Researcher: The target is the TNase-like domain of Staphylococcal nuclease domain-containing protein 1 from Drosophila melanogaster.

Target sequence: NPVKAIIEHVRDGSTVRAFLLPDFHYITLMISGIRCPGVKLDADGKPDLSVKVPFADEARYYVETRLLQRDVEIRLESVNNSNFIGTILYPKGNIAESLLREGLAKCVDWSMAVMKTGTDKLRAAERFAKEKRLRQWQD

Starting minibinder: GEITAEEVKEYVLKLIDEAPNLSDEEIDKKLREFIDKNYSSIRKLFRENSREIFDFIYGLIGEDDEDYMHMFVNEDEMVFFFTNIALYVIKQYQ

A model of the two together, with the target as the first chain:
Amino acid sequence: NPVKAIIEHVRDGSTVRAFLLPDFHYITLMISGIRCPGVKLDADGKPDLSVKVPFADEARYYVETRLLQRDVEIRLESVNNSNFIGTILYPKGNIAESLLREGLAKCVDWSMAVMKTGTDKLRAAERFAKEKRLRQWQD
Amino acid sequence: GEITAEEVKEYVLKLIDEAPNLSDEEIDKKLREFIDKNYSSIRKLFRENSREIFDFIYGLIGEDDEDYMHMFVNEDEMVFFFTNIALYVIKQYQ
């Protein structure tokens, strides 16, 4: 069953911090099935925030304006301590599907593999963005 | 002692070789036990240079745009990420 949560912080379009309700466990959640543009790593494997990654800020903003400080439902699909992979459900459905339809995310096979249901909708949303040449697909 | 990046890579490759004879549950157990036994050492590897281990695992899945990473803030998140990708990769060889 999905659990209720409050999105407290959006790190990038596919990574958030959330309080799981009712106990307010503070977790890191990677959104199932997708990868949004995030950060580039330097030679030592540390985030190089001086590198501008195309659409990374837009993907983060998209998620912030729709999920930040809001009650959502999360389907938890992989768990270790306070680290999770899961699906975020908000009033318009699965945020991952929304990001994909906008061209702000891409489907990622290893992450889709943890999902029990809904992968066909993600593929369809990605295909829509590709056909419309949206954002990451505009080349 | 301390485990090296090469030993982490070799263990993943060992499980890939064994995968045709292992169930999903056995693969999960073996990799998670290896990581748990060596957790402090593996965290240190990610802290000192996560690129080597991430380059290895992305190389196995053949992603063209693996250069873009989630914005992780600590090694526990990196280990969790690595573990899930490694499990996926090993299971492709069953």
């Amino acid at each position: 069953n999905p659990v209720k949560a409050i999105i407290e912080h959006v790190r990038d379009g596919s990574t958030v911090r959330a309080f799981l309700l009712p106990d307010f466990h503070y977790i890191t959640l990677m959104i199932s099935g997708i990868r949004c543009p995030g950060v580039k790593l330097d030679a030592d494997g540390k985030p190089d925030l001086s590198v501008k990654v195309p659409f990374a800020d837009e993907a983060r903003y998209y998620v912030e304006t729709r999920l930040l400080q809001r009650d959502v439902e999360i389907r938890l699909e992989s768990v270790n301590n306070s680290n999770f992979i899961g699906t975020i459900l908000y009033p318009k459905g699965n945020i991952a599907e929304s990001l994909l339809r906008e061209g702000l995310a891409k489907c990622v096979d290893w992450s889709m593999a943890v999902m029990k249901t809904g992968t066909d909708k993600l593929r369809a949303a990605e295909r829509f963005a590709k056909e419309k040449r949206l954002r990451q697909w505009q080349d | 002692g301390e485990i090296t990046a090469e030993e982490v890579k070799e263990y993943v490759l060992k499980l890939i070789d064994e995968a045709p004879n292992l169930s999903d549950e056995e693969i999960d157990k073996k990799l998670r036990e290896f990581i748990d036994k060596n957790y402090s050492s593996i965290r240190k590897l990610f802290r000192e240079n996560s690129r080597e281990i991430f380059d290895f695992i992305y190389g196995l899945i053949g992603e063209d745009d693996e250069d873009y990473m989630h914005m992780f803030v600590n090694e526990d998140e990196m280990v969790f990420f690595f573990t899930n990708i490694a499990l996926y990769v090993i299971k492709q060889y069953q």

Modeller: All structures and binding effects discussed here are inferred by computation, not measured.

Researcher: Binder Val73, in a loop, rests against target Arg11. What does Val73 to Glu do?

Modeller: Predicted affinity is about the same, so the start remains the current lead. Glu73 keeps that contact and forms salt bridges with target Arg11 and Arg17. Contacts lost elsewhere may offset the pairing of opposite charges.

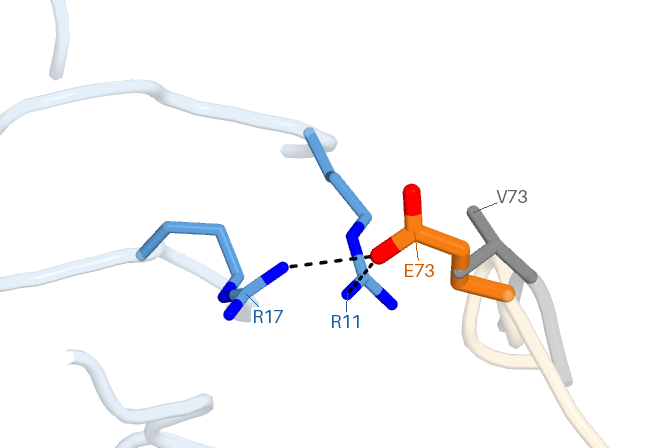
Val73 to Glu beside target Arg11 and Arg17, with the old side chain gray, the new one orange and target residues blue. Only one of the repeated predictions is pictured each time, with dashes for its possible hydrogen bonds; the description keeps to bonds found in a majority of the models.

Researcher: What about Met69 to Pro with Met71 to Tyr, in helix 4? Met69 touches target Leu41 and shares a backbone hydrogen bond with Val39. Met71 contacts target Arg11 and Val39, and its backbone bonds to Arg11 and Asp12.

Modeller: The pair is disfavored by the calculation. Pro69 meets target Lys40 and Leu41, and Tyr71 meets Arg11, Leu41 and Pro47, but those hydrogen bonds disappear. Proline's lack of an amide hydrogen may contribute, though either change could be responsible.

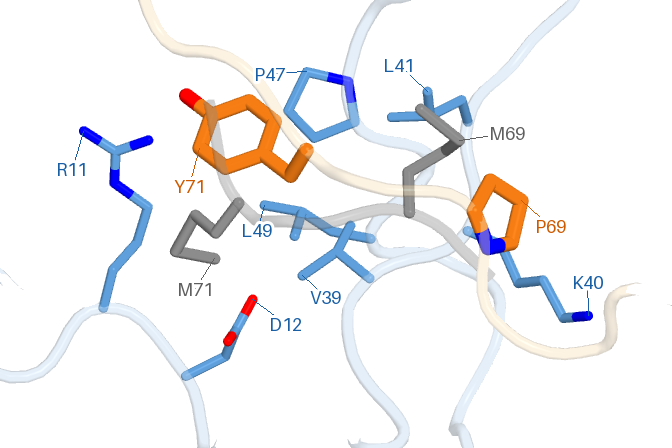
Met69 to Pro and Met71 to Tyr, with target residues including Arg11, Asp12, Val39 and Leu41.

Researcher: Binder Glu66, in helix 4, grazes target Arg35. How does Glu66 to Asp fare?

Modeller: The calculation has no real preference, and the lead stays. The shorter acid forms a salt bridge with target Lys40 while binder Asp67 loses its own, apparently an even trade.

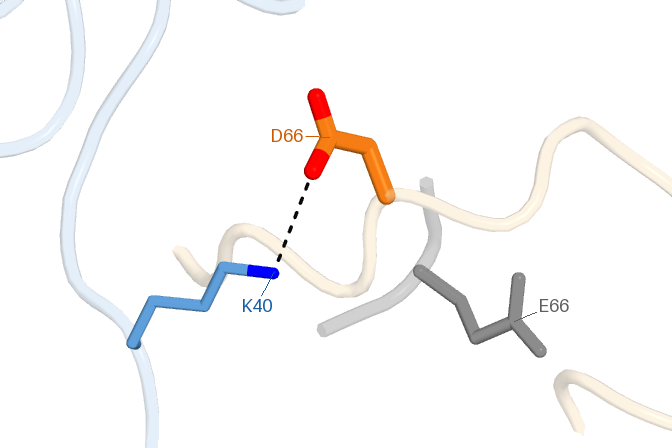
Glu66 to Asp near target Lys40, with the old binder overlaid on the new pose.

Researcher: And Ile61 to Phe? This helix 3 isoleucine has no consistent target contact.

Modeller: Predicted affinity falls. Phe61 reaches target Asp109, and binder Arg47 loses a hydrogen bond that the neutral variants also lose. A bulky nonpolar ring may be a poor neighbor for that acid.

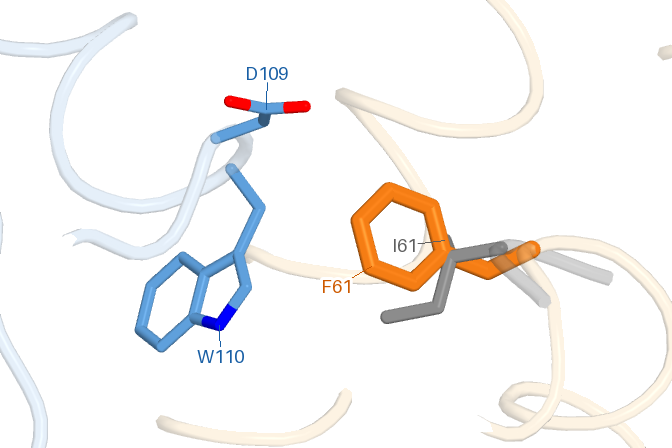
Ile61 to Phe beside target Asp109 and Trp110.

Researcher: Suppose we combine Asp65 to Met and Phe81 to Tyr. Asp65, in helix 4, forms salt bridges with target Arg35 and Lys106. Phe81, in helix 5, lies against target Met30 and Trp110.

Modeller: This is computed to be roughly neutral, and neither is kept. Met65 touches target Leu41, and Tyr81 retains both partners. Binder Glu63 and Asp67 now pair with target Arg35, perhaps covering for the missing acid.

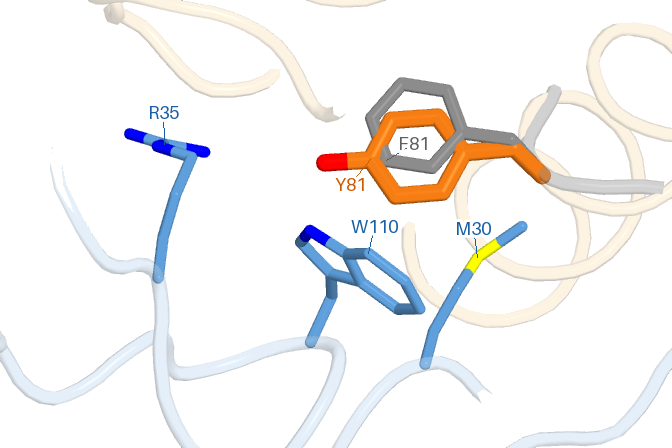
Phe81 to Tyr with target Met30, Arg35 and Trp110.

Researcher: Another variant joins Asp65 to Ala and Phe81 to Met with Arg47 to Lys and Ile53 to Leu. Arg47, in helix 2, makes a backbone hydrogen bond to target Lys46, while Ile53, in helix 3, has no regular target partner. What happens?

Modeller: Predicted affinity hardly moves, so the start still leads. The binder shifts, and Met81 contacts target Met30, Ile85 and Trp110, while the other three make no lasting contact. Position 81 seems not to need a ring.

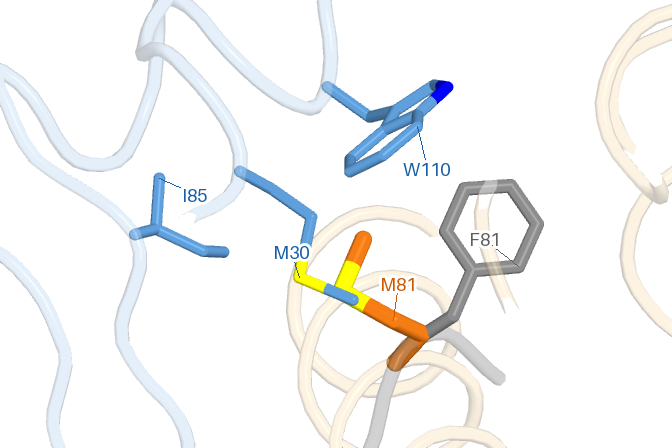
Phe81 to Met among target Met30, Ile85 and Trp110.

Researcher: What of Ile85 to Arg with Tyr88 to Val, in helix 5? Both original residues touch target Trp110, and Tyr88 also meets target Asp109 and Ala113.

Modeller: They are strongly disfavored by the calculation. No reliable binding arrangement emerges, so new contacts cannot be assigned. Adding a charge and removing a ring plausibly spoils the nonpolar cover over Trp110.

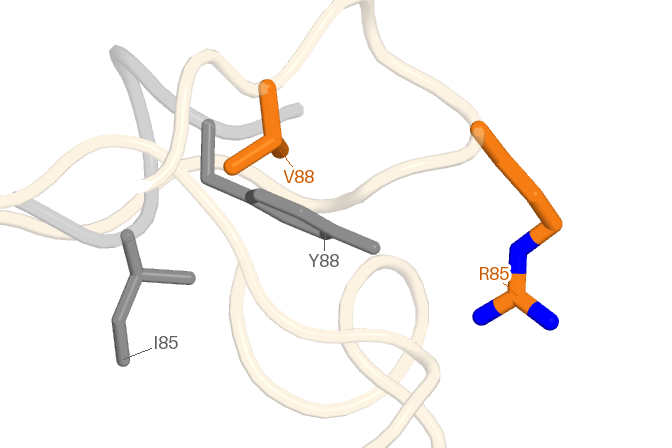
Ile85 to Arg and Tyr88 to Val, with the old binder overlaid on the new pose and no target residue near enough to draw.

Researcher: How about Tyr39 to Arg, Asp65 to Pro, Glu66 to Asp and Phe81 to Met? Tyr39, in helix 2, lacks a stable target contact. The acids sit by target Arg35, and Phe81 against target Met30 and Trp110.

Modeller: Predicted affinity rises, making this the current lead. Arg39 brushes target Asn80, Pro65 has no steady partner, Asp66 makes a backbone hydrogen bond to target Lys40, and Met81 keeps both neighbors. The binder shifts, losing hydrogen bonds from its residues 47, 50 and 51 but bringing its Tyr68 onto target Val108 and Trp110. That repacking may explain the gain, though no single change can be credited.

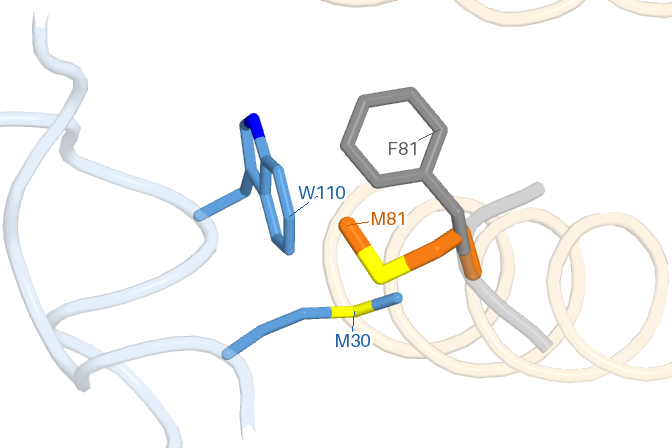
Phe81 to Met against target Met30 and Trp110.

Researcher: In this lead, binder Ile61 skims target Trp110, and Met81 contacts target Met30 and Trp110. What follows from Ile61 to Met with Met81 to Val?

Modeller: Computed affinity stays about level, and the lead holds. Both replacements keep their predecessors' contacts, suggesting that position 81 accepts nonpolar side chains of several sizes.

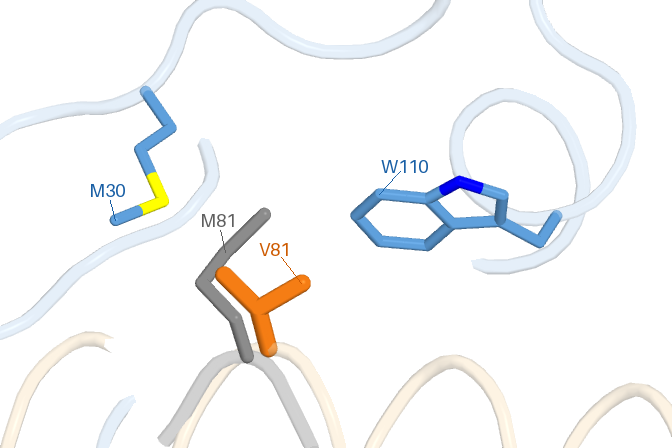
Met81 to Val beside target Met30 and Trp110.

Researcher: Binder Phe72, in a loop, leans on target Met30. What about Phe72 to Trp?

Modeller: That is computed to be unfavorable. Trp72 only grazes target Arg11 and Met30, and binder Asp66 loses its bond to target Lys40. Despite contacts gained elsewhere, the larger ring may fit poorly.

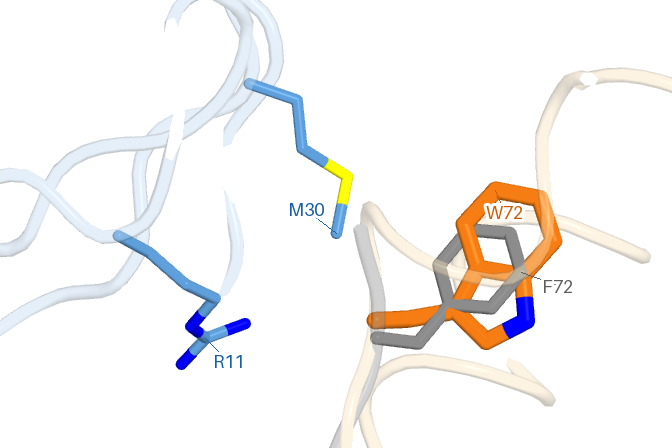
Phe72 to Trp near target Arg11 and Met30.

Researcher: How does Val73 to Glu fare on the current lead, where the valine still touches target Arg11?

Modeller: Here it is favored by the calculation and carried forward. Glu73 keeps the contact and adds a salt bridge to Arg11. Since the same change is neutral on the start, its value seems to depend on the surrounding interface.

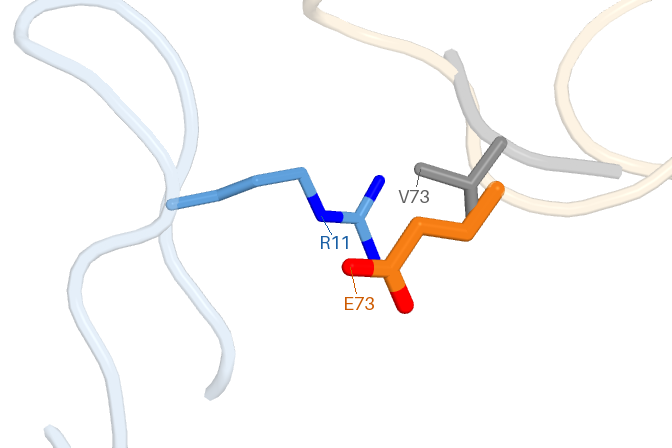
Val73 to Glu beside target Arg11.

Researcher: Consider Asp66 to Glu, Glu73 to Gln, Phe80 to Asp and Tyr88 to Ile. Asp66 bonds to target Lys40, Glu73 pairs with target Arg11, and Tyr88 covers target Asp109, Trp110 and Ala113. Phe80, in helix 5, lies across the target's strands at Met30, Ser78 through Asn80, and Asn83 through Ile85.

Modeller: Predicted affinity falls sharply. Glu66 and Gln73 keep only glancing contacts, and Ile88 meets target Trp110 and Val114. Asp80 hydrogen-bonds to target Asn80 and Asn81 but gives up the ring's broad packing. That loss is a likely cause, though it is not isolated.

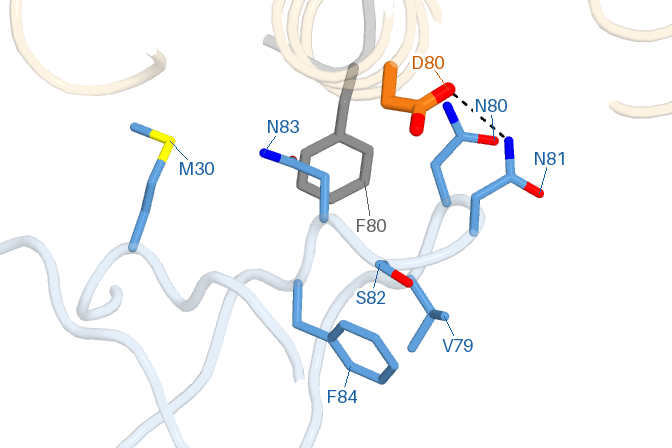
Phe80 to Asp with target residues including Met30, Asn80, Asn81 and Phe84.

Researcher: And Tyr68 to Trp, Glu73 to Tyr, Asn84 to Gln and Ile85 to Met? Tyr68, in helix 4, touches target Arg35 and Trp110, and Glu73 pairs with target Arg11. In helix 5, Asn84 bonds to target Ser78 and touches target Ile85, while the binder's Ile85 meets target Trp110.

Modeller: The set is computed to be highly unfavorable. Those partners all remain, and Trp68 adds target Val108. However, target Arg11 loses both the salt bridge from position 73 and the backbone bond from binder Met71. This may contribute, but the contacts do not explain so large a drop.

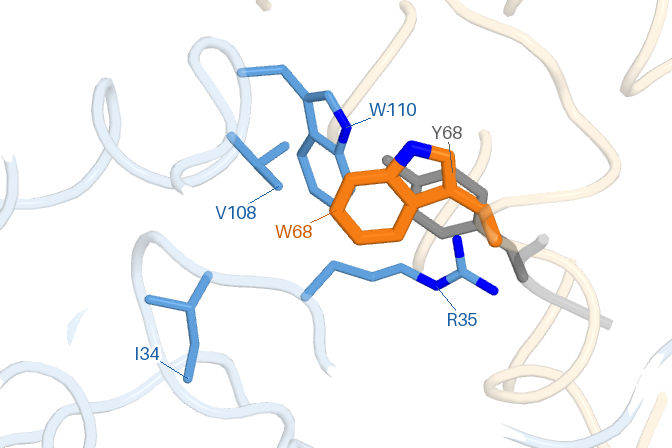
Tyr68 to Trp among target Ile34, Arg35, Val108 and Trp110.

Researcher: What about Tyr58 to Phe with Phe72 to Val? Tyr58, in helix 3, has no persistent target contact, and Phe72 rests on target Met30.

Modeller: The calculation favors the pair, which joins the current lead. Phe58 lightly touches target Trp110, and Val72 brushes target Arg11 and Met30. Binder His70 gains a hydrogen bond to target Cys36's backbone and contact with Pro37, while binder Tyr68 regains target Val108. A smaller residue at 72 may let helix 4 settle, consistent with the tryptophan result, but Phe58 could also contribute.

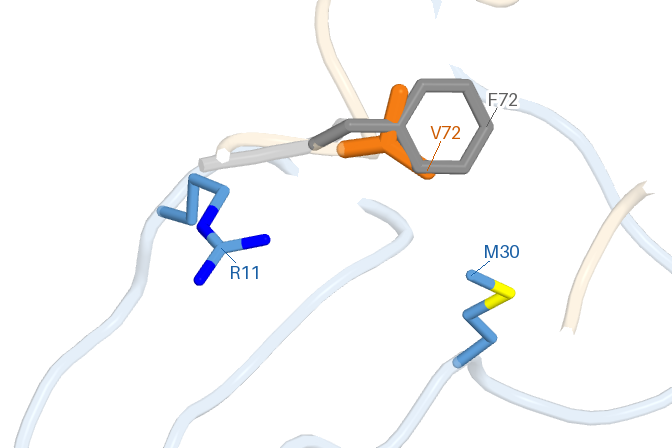
Phe72 to Val near target Arg11 and Met30.

Researcher: Which design ranks highest overall?

Modeller: That one, with predicted affinity far above the start's. It carries Tyr39 to Arg, Tyr58 to Phe, Asp65 to Pro, Glu66 to Asp, Phe72 to Val, Val73 to Glu and Phe81 to Met.

Final sequence: GEITAEEVKEYVLKLIDEAPNLSDEEIDKKLREFIDKNRSSIRKLFRENSREIFDFIFGLIGEDPDDYMHMVENEDEMVFMFTNIALYVIKQYQ

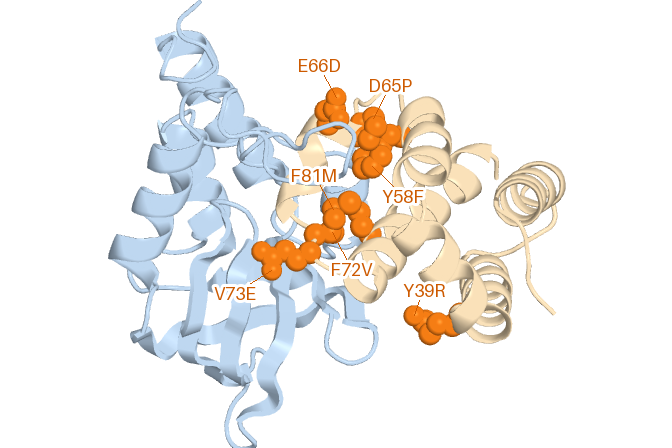
The final complex, with the target pale blue, the binder pale orange and side chains differing from the start as orange spheres.

Researcher: What does this target want from a binder?

Modeller: The predictions favor a largely nonpolar face on helix 5, with aromatic Phe80 across the target's strands and Ile85 and Tyr88 over target Trp110, joined there by binder Ile61 and Tyr68. Position 81 appears tolerant, taking Phe, Tyr, Met or Val.

Among polar contacts, they favor acids at binder 73 and 77 for target Arg11. The top design also keeps Asp67 paired with target Lys40, and hydrogen bonds from binder Asp66, His70, Met71 and Asn84, though positions 67, 70 and 77 are never varied.

They disfavor Phe at 61 and Trp at 72. Judging from combined changes, they also argue against disturbing the backbone bonds around 69 and 71, putting charges at 80 or 85, or shrinking Tyr88.